# Reading a nanobody interface on an FMN-binding protein

The surface this nanobody covers has two parts: helices that mix charged and nonpolar side chains, and a neighbouring loop carrying acidic residues and a histidine. It belongs to an FMN-binding protein from Kiritimatiellota, and the sequence may represent just one domain. Every structure and binding effect here is a model's prediction, and none is an experimental finding.

Target sequence: MNSKCRQILLLIWLSLAGLSQSGVASDSFVQGVLGELPAEEKILLRGEVLDAIRTVYGNRYPASSVSYWEKAGRRVWILKSRGKHGYVEAGFVTEAERLVRVRVLDSKEVRGKVIETERFLKQFVGSGLDETHQLDQRVDGVSGATVSVNALKKMALVALVLDSFVSDGISPCL

Starting nanobody: QVQLVESGGGLVQPGRSLRLSCAASGYDFSDSIMAWYRQAPGKQRELVASILGVRIAKYADSVKGRFTISRDNGKNTVYLQMNSLKPEDTAVYYCNVGLGEYWGQGTQVTVSS

A model of the two together, with the target as the first chain:
């Protein structure tokens, strides 16, 4: 079927055997969402993937690859972006070209507790890409947390774009 | 100086096909959204199709299944393949880069028996 993907999967397997990039919080989130912890997969941010990510992120994404886990058409993406006081790391769950769950996994933001709440984060649930490749649902900001909210919005777009690449058969192995 | 030059418009019979091209120059738009809009006489300009990168395309409902947007970043060019054309597709078609940042001058498409 896809000889390039078979080579890439072998390399990913060797990386998992020697070193995992996921932490305890991200592994717990993946396990809670998927009911198990499948093998970690990575998609490299290069070539056409890089171009698309730069388009929605607006600048260079602060990593050269993105980790994800998949079961039965549901994918969990672990992403990070710079907030005001450091990085925000969050998990994004995609299914059928939509966000179905978002959780902040780590944050240095002073006002970050509001953006970590289910009440705030559920505004992302059901979002997809509109015809201008933006979120098709409004996410209301939080006073004093504009940078953190924008970071989450950008990460949500990245998750949806990467999910589209994987769904279209772009090799996730490299 | 950024320029967008559309080509490929014309007069065709219903059910036929046209392929529009828009060559961009003066900047590399590989990390920009490229799109086609159209404006029929007396109507507002409307989005027809847009493409993020080379693969993620979105379409207006009225053209889904008939039109295909694509791009070649090596040529800095975006295309619109228009199949099964209808009289309702008659409009001036405009190339757009950057969600309204840059516009071409437009190319006329007329679908008439």
């Amino acid at each position: 079927m896809n000889s390039k993907c078979r080579q890439i999967l072998l390399l990913i397997w060797l990386s998992l055997a020697g070193l995992s990039q996921s932490g305890v919080a991200s592994d717990s989130f993946v396990q809670g969402v998927l009911g198990e912890l499948p093998a970690e997969e990575k998609i490299l941010l290069r070539g056409e993937v890089l171009d698309a990510i730069r388009t929605v992120y607006g600048n260079r994404y602060p990593a050269s690859s993105v980790s994800y886990w998949e079961k039965a058409g549901r994918r969990v993406w672990i992403l990070k972006s710079r907030g005001k006081h450091g990085y925000v790391e969050a998990g994004f769950v995609t299914e059928a070209e939509r966000l179905v769950r978002v959780r902040v996994l780590d944050s240095k933001e002073v006002r970050g507790k509001v953006i970590e709440t289910e009440r705030f984060l559920k505004q992302f649930v059901g979002s997809g890409l509109d015809e201008t490749h933006q979120l098709d649902q409004r996410v209301d900001g939080v006073s004093g947390a504009t940078v953190s909210v924008n970071a989450l919005k950008k990460m949500a777009l990245v998750a949806l774009v990467l999910d589209s690449f994987v769904s279209d058969g772009i090799s996730p192995c490299l | 100086q950024v320029q967008l030059v559309e080509s490929g418009g014309g007069l065709v019979q219903p059910g036929r096909s046209l392929r529009l091209s828009c060559a961009a120059s003066g900047y590399d738009f590989s990390d920009s959204i490229m799109a086609w809009y159209r404006q029929a006489p007396g109507k507002q300009r409307e989005l027809v199709a847009s493409i993020l990168g080379v693969r993620i395309a979105k379409y207006a409902d009225s053209v889904k299944g008939r039109f295909t947007i694509s791009r070649d970043n090596g040529k800095n060019t975006v295309y619109l393949q228009m199949n099964s054309l209808k009289p309702e597709d008659t409009a001036v078609y405009y190339c757009n880069v950057g969600l309204g940042e840059y516009w071409g001058q437009g190319t006329q498409v007329t679908v008439s028996s």

Residues are numbered sequentially along each chain, without an antibody numbering scheme. Each trial alters the template, meaning the best design so far, and is compared with it.

## Trial 1: Leu52 to Ile

Q: The binder's Leu52, in CDR2, rests against target Thr55, Val56 and His133. Will the target be bound less tightly after a change to Ile?

A: Yes, less tightly, by prediction, so Leu52 stays. No reliable binding arrangement emerges. Isoleucine has the same volume but branches nearer the backbone, so shape may matter here.

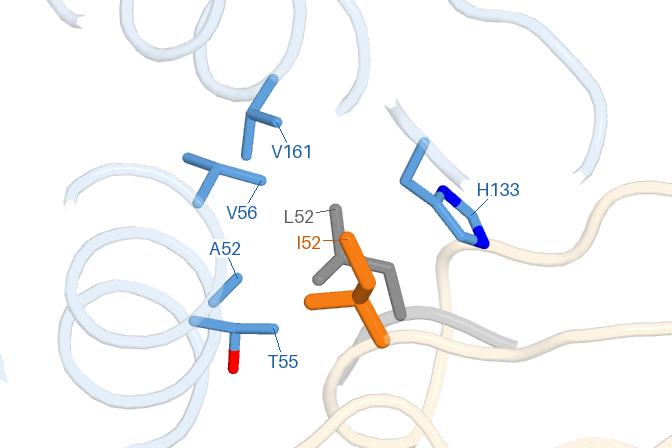
Leu52 to Ile beside target Thr55, Val56 and His133, with the old side chain gray, the new one orange and target residues blue. Here and below, any dashes link polar atoms that lie close in one sampled model; the text counts only contacts that most of the models share.

## Trial 2: Asp31 to His

Q: Asp31, in the binder's CDR1, hydrogen-bonds through its backbone to target Thr55. Is a change to His favourable or unfavourable for binding?

A: Favourable, as modelled, and His31 enters the template. It keeps the backbone bond, hydrogen-bonds to target Asp51, and lies against both that residue and target Arg54. Replacing a negative charge with a hydrogen-bond donor probably suits the acidic neighbour.

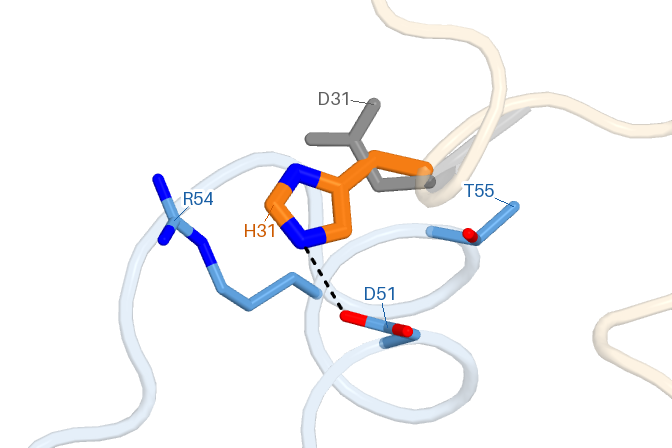
Asp31 to His, with target Asp51, Arg54 and Thr55.

## Trial 3: Ser50 to Ala

Q: The binder's Ser50, in CDR2, hydrogen-bonds to target His133 and the backbone of target Glu131. Changing it to Ala would impair recognition: true?

A: True, predicted recognition suffers badly, and Ser50 stays. The complex cannot be modelled with confidence. Alanine lacks only the hydroxyl, which suggests that those hydrogen bonds anchor the binder to the loop.

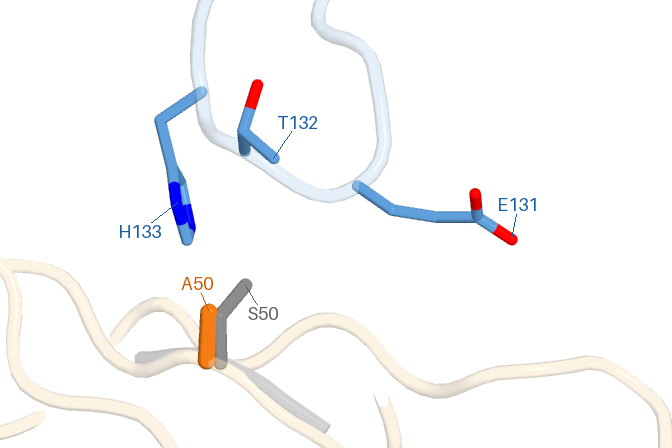
Ser50 to Ala, with target Glu131, Thr132 and His133.

## Trial 4: His31 to Trp

Q: The binder's His31 engages target Asp51, Arg54 and Thr55. Relative to the template, would Trp be expected to raise or lower binding?

A: Lower it, most likely by a lot, so His31 remains. The binder finds no dependable placement. Tryptophan can also donate a hydrogen bond, but its larger ring may not fit in the required orientation.

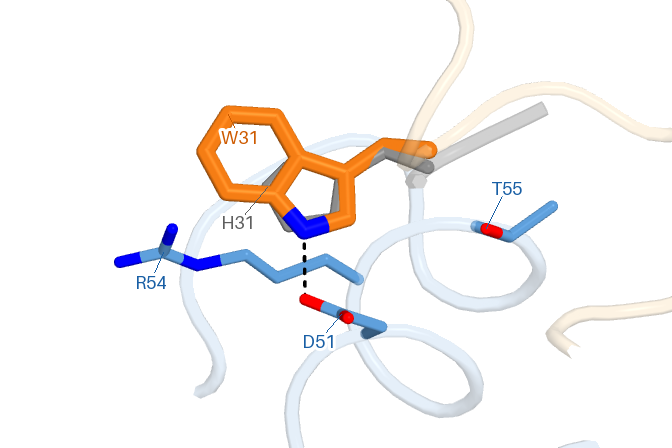
His31 to Trp, with target Asp51, Arg54 and Thr55.

## Trial 5: Ile56 to Lys

Q: Ile56, in the binder's CDR2, contacts target His133 and Val161. Will a change to Lys loosen binding?

A: No, predicted binding is about equally tight, and the template keeps Ile56. On the target, the lysine forms a salt bridge with Asp168, hydrogen-bonds to Ser164, touches Phe165 and bonds through its backbone to His133. However, it leaves Val161, while binder Lys58 loses its hydrogen bond to target Leu129 and binder Leu99 leaves target Thr132. Gains and losses may cancel.

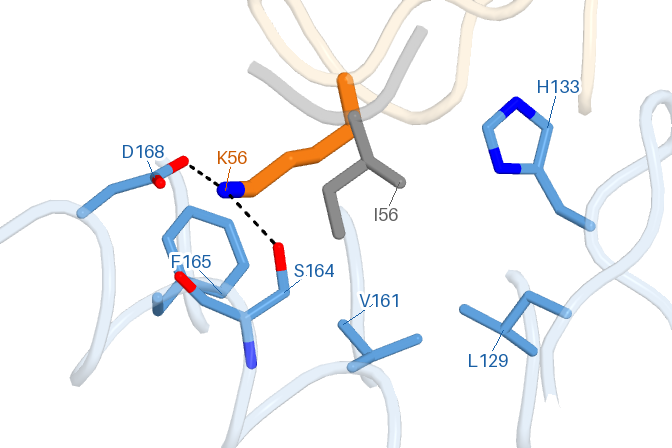
Ile56 to Lys, with target His133, Val161, Ser164, Phe165 and Asp168.

## Trial 6: His31 to Asp, Val54 to Asp, Leu99 to Gly

Q: The binder's His31 bonds to target Asp51, its Val54 in CDR2 meets target Glu48, and its Leu99 in CDR3 meets target Thr132. Is changing them to Asp, Asp and Gly, respectively, favourable or unfavourable?

A: Strongly unfavourable in the prediction, and none is kept. No convincing complex results. Both aspartates would face acidic target residues, so repulsion is plausible, although the glycine also removes a contacting side chain.

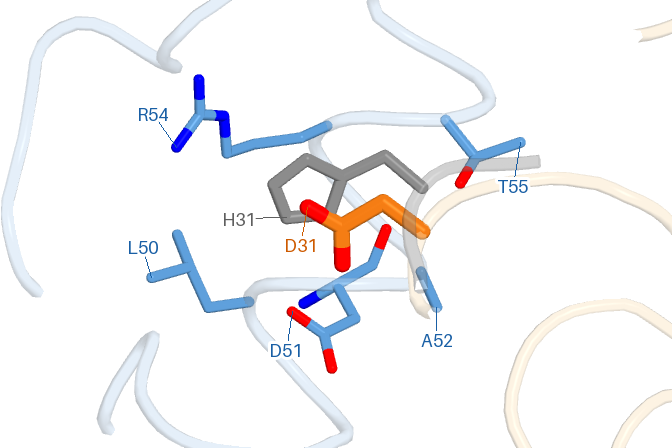
His31 to Asp, with the variant laid onto the earlier design's pose near target Asp51, Arg54 and Thr55.

## Trial 7: Ser30 to Ile, Ile56 to Met, Tyr59 to His

Q: The binder's Ser30, in CDR1, grazes target Asp51 and Thr55; its Ile56 contacts target His133 and Val161; its Tyr59, in CDR2, skims target Glu131. Changing them to Ile, Met and His, respectively, would impair recognition: true?

A: Not true; computed recognition improves, and all three join the template. Ile30 settles against target Asp51. Met56 touches target Val161, Ser164 and Phe165, and its backbone hydrogen-bonds to target His133. His59 makes no lasting contact. Meanwhile, binder His31 loses its backbone bond to target Thr55, and binder Leu99 leaves target Thr132. Broader packing may explain the gain, but no single change can be credited.

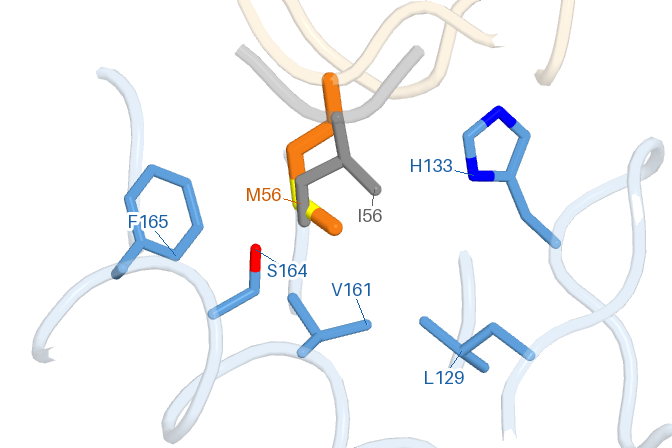
Ile56 to Met, with target His133, Val161, Ser164 and Phe165.

## Trial 8: Ile30 to Val, Ser50 to Gly, Ile51 to Leu

Q: The binder's Ile30 touches target Asp51, its Ser50 bonds to the target loop, and its Ile51, in CDR2, just brushes target His133. Would Val, Gly and Leu at these positions be expected to raise or lower binding?

A: Lower it sharply, most likely, so the template stands. Val30 still touches target Asp51, but Gly50 and Leu51 only graze target Glu131 and His133. Binder Ile33 and Leu47 pick up target Thr132, while Ile33 loses target His133 and binder Val54 loses target Glu48. Given trial 3, the missing hydroxyl is the leading suspect.

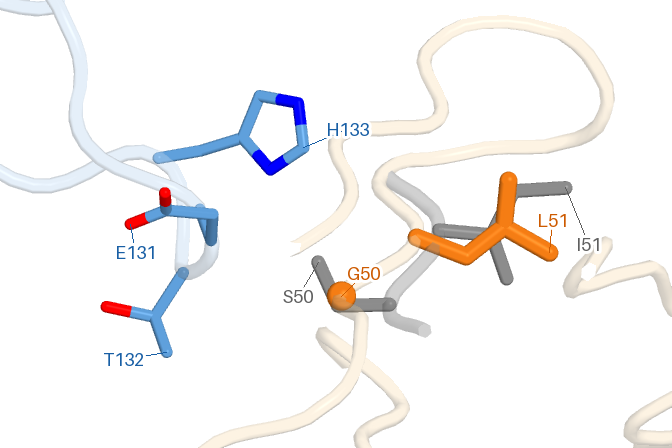
Ser50 to Gly and Ile51 to Leu, with target Glu131, Thr132 and His133.

## Trial 9: Ser50 to Tyr

Q: The binder's Ser50 bonds to target Glu131 and His133. Will the target be held less tightly with Tyr there?

A: Yes, far less tightly, the model predicts, and serine stays. The binder's position becomes uncertain. Tyrosine has a hydroxyl, but carries it on a long ring, probably too far out to make the same bonds.

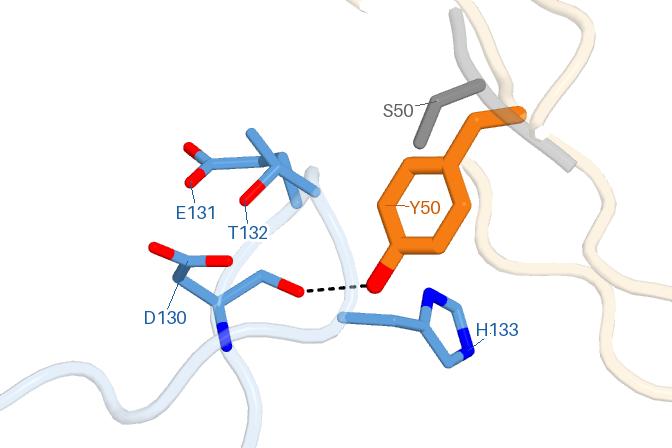
Ser50 to Tyr, with target Asp130, Glu131, Thr132 and His133.

## Trial 10: Ile30 to Val

Q: The binder's Ile30 leans on target Asp51. Is a change to Val alone favourable or unfavourable?

A: Neither; it looks neutral in the model, and Ile30 is retained. Valine makes the same contact, so the extra carbon seems dispensable. This points to the other two changes as the trouble in trial 8.

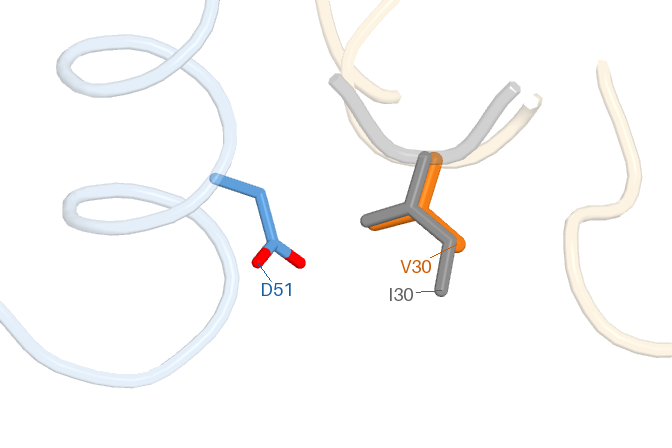
Ile30 to Val, with target Asp51.

## Trial 11: Leu52 to Val, Arg55 to Trp, Leu99 to Asn

Q: The binder's Leu52 nestles among target Ala52, Thr55, Val56, His133 and Val161. Its Arg55, in CDR2, forms a salt bridge with target Glu48 and touches target Phe165 and Ile170, while its Leu99 now meets target Gln134. Changing these three to Val, Trp and Asn would impair recognition: true?

A: True, modelled recognition is impaired, and none is adopted. Val52 no longer reaches target Val161. Trp55 spreads across the helices and hydrogen-bonds to target Ser164, but gives up the salt bridge. Asn99 bonds to the backbone of target Thr132. Other contacts shift, and binder Asp61 comes close to the like-charged target Glu131. The new bonds apparently cannot offset these costs, which cannot be assigned to one change.

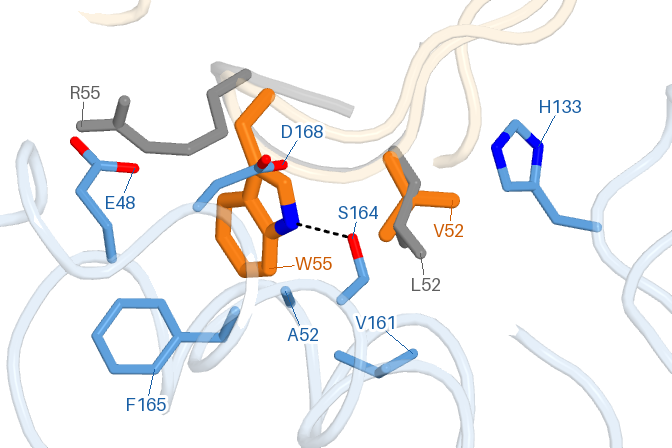
Arg55 to Trp and Leu52 to Val, with target Glu48, Ala52, His133, Val161, Ser164 and Phe165.

## Trial 12: Ile30 to Lys, His31 to Trp, Ile51 to His

Q: The binder's Ile30 and His31 both meet target Asp51, His31 also touches target Arg54, and binder Ile51 brushes target His133. Would Lys, Trp and His, in that order, be expected to raise or lower binding?

A: Lower it greatly, most likely, and the template is unchanged. No trustworthy arrangement appears. Trp31 alone was very costly in trial 4, so we learn little about its companions.

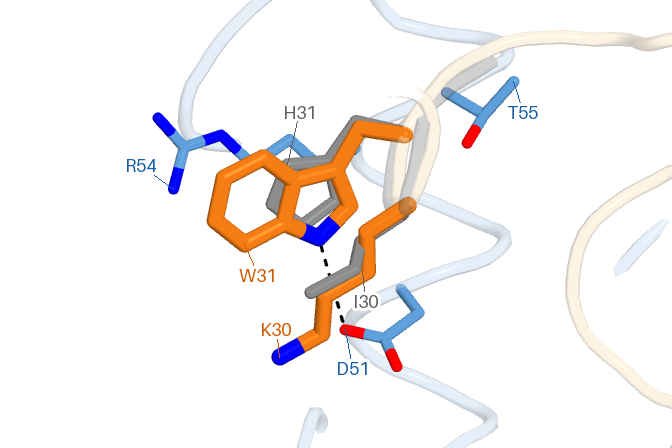
His31 to Trp and Ile30 to Lys, with target Asp51, Arg54 and Thr55.

## Trial 13: His31 to Leu

Q: The binder's His31 hydrogen-bonds to target Asp51 and lies along target Arg54. Will a change to Leu weaken the hold?

A: Yes, the computed hold is much weaker, so His31 stays. Leucine keeps contact with target Arg54 but loses target Asp51, and binder Met56 slips off target Ser164. Similar bulk without a hydrogen-bond donor seems insufficient.

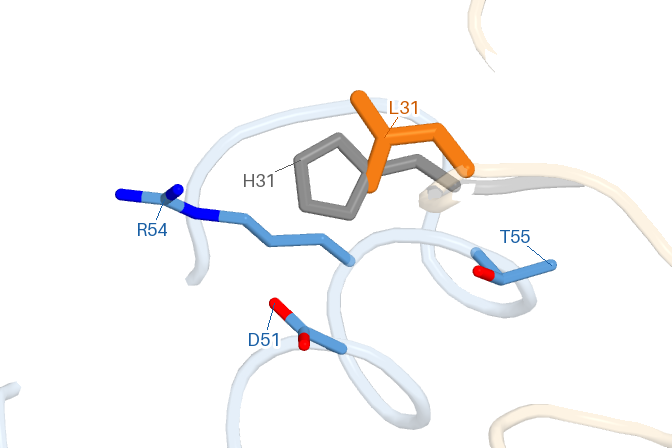
His31 to Leu, with target Asp51, Arg54 and Thr55.

## Trial 14: Lys58 to Arg

Q: Lys58, in the binder's CDR2, runs along target Leu129, Asp130, Glu131 and His133. Is a change to Arg favourable or unfavourable?

A: Unfavourable, by prediction, and lysine remains. Arginine keeps only target Glu131 and His133, and binder Ile33 loses target His133. The charge is preserved, so the broader tip may fit the loop less well.

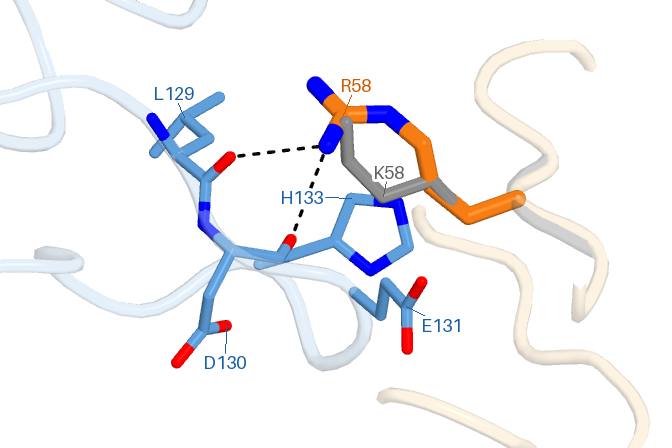
Lys58 to Arg, with target Leu129, Asp130, Glu131 and His133.

## Trial 15: Lys58 to Leu

Q: The binder's Lys58 lies along that same target loop. Changing it to Leu would impair recognition: true?

A: True, and the predicted loss is large, so Lys58 stays. Leucine, like arginine, touches only target Glu131 and His133. Its greater cost may reflect the loss of positive charge beside an acidic loop.

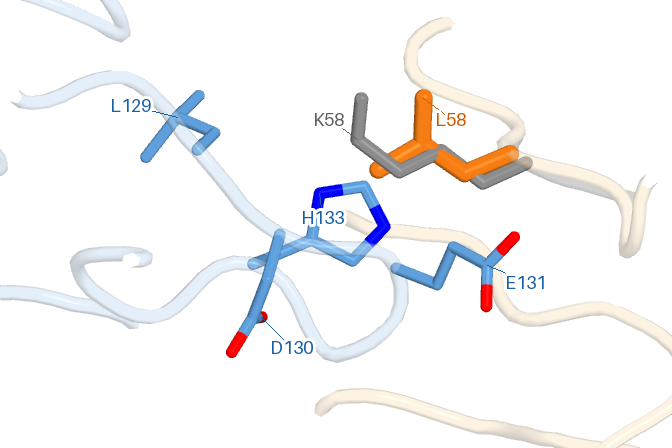
Lys58 to Leu, with target Leu129, Asp130, Glu131 and His133.

## Trial 16: Ser50 to Gly, Leu52 to Met, Leu99 to Lys

Q: The binder's Ser50 bonds to the target loop, its Leu52 sits between that loop and the helices, and its Leu99 touches target Gln134. Would Gly, Met and Lys at these positions be expected to raise or lower binding?

A: Lower it steeply, most likely, and none is carried forward. Met52 and Lys99 keep their predecessors' partners, but Gly50 loses the hydrogen bonds. Surrounding contacts shift much as in trial 8, which again casts suspicion on the glycine without isolating it.

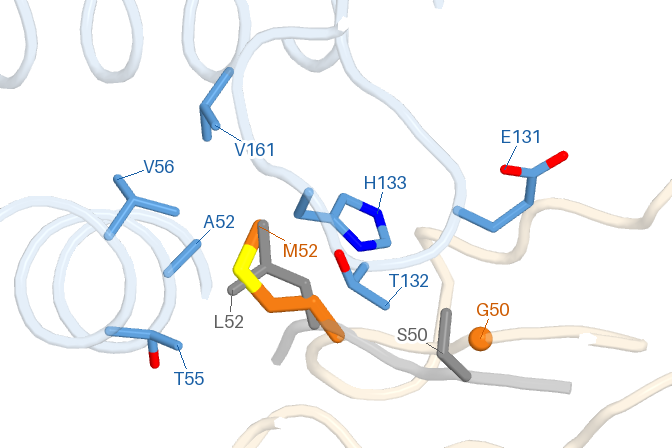
Leu52 to Met and Ser50 to Gly, with target Thr55, Val56, Glu131, His133 and Val161.

## Trial 17: Ile33 to Thr, Leu52 to Tyr, Leu99 to Phe

Q: The binder's Ile33, in CDR1, and Leu52 both touch target Thr55 and His133, and its Leu99 touches target Gln134. Will the target be bound less tightly with Thr, Tyr and Phe in their places?

A: Yes, much less tightly, as modelled, so the template holds. No credible complex forms. Tyrosine may crowd the space leucine fills, but contacts cannot tell us which change is responsible.

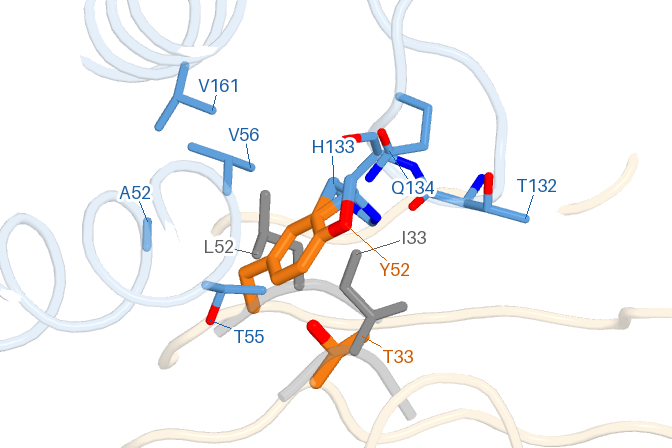
Leu52 to Tyr and Ile33 to Thr, with target Thr55, Val56, His133 and Val161.

## Trial 18: Ser50 to Arg

Q: The binder's Ser50 bonds to target His133 and the backbone of target Glu131. Is a change to Arg favourable or unfavourable?

A: Very unfavourable in the prediction, and Ser50 is kept. The model cannot place the binder securely. Positive charge might seem suited to the acidic loop, but arginine is probably too long to replace serine's close bonds.

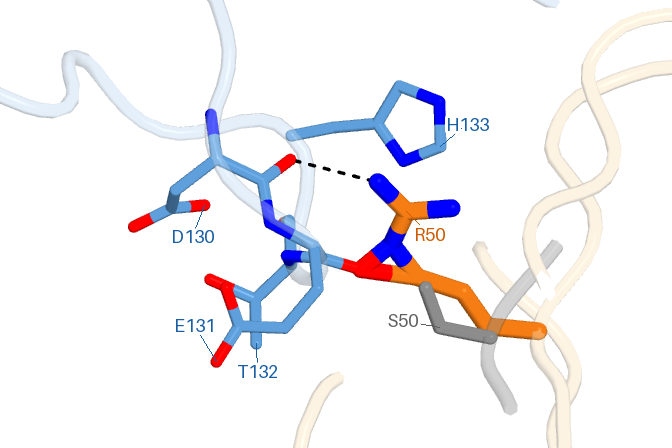
Ser50 to Arg, with target Asp130, Glu131, Thr132 and His133.

## The resulting design

The best design is the template from trial 7, carrying Ser30 to Ile, Asp31 to His, Ile56 to Met and Tyr59 to His. It is predicted to bind far better than the starting nanobody, with moderate confidence in the modelled interface.

Final nanobody: QVQLVESGGGLVQPGRSLRLSCAASGYDFIHSIMAWYRQAPGKQRELVASILGVRMAKHADSVKGRFTISRDNGKNTVYLQMNSLKPEDTAVYYCNVGLGEYWGQGTQVTVSS

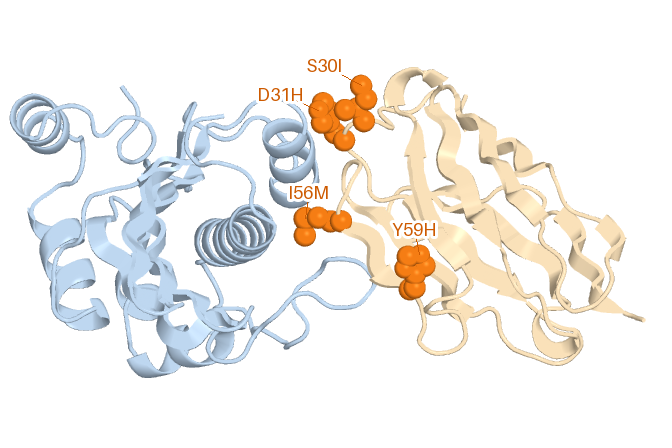
The whole final complex, with the target pale blue, the binder pale orange and side chains that differ from the start as orange spheres.

## What this target wants

At the target loop, the predictions favour a small hydroxyl at binder position 50, bonding to target Glu131 and His133, and a slender, positive lysine at binder position 58. At target Asp51, they favour histidine at binder position 31, with either isoleucine or valine at position 30.

Between loop and helices, the model prefers the binder's Leu52 to isoleucine. Binder Met56 against target Val161 and Phe165, and the salt bridge from binder Arg55 to target Glu48, also belong to the favoured interface, though neither is tested alone. Binder Ile33, Leu47, Val54 and Leu99 supply surrounding nonpolar contact.

The predictions discourage removing or displacing the hydroxyl at binder position 50, putting tryptophan or leucine at position 31, and facing the target's acidic residues with more acid. Even a conservative change can cost predicted affinity, and added hydrogen bonds may bring no gain when other contacts are lost.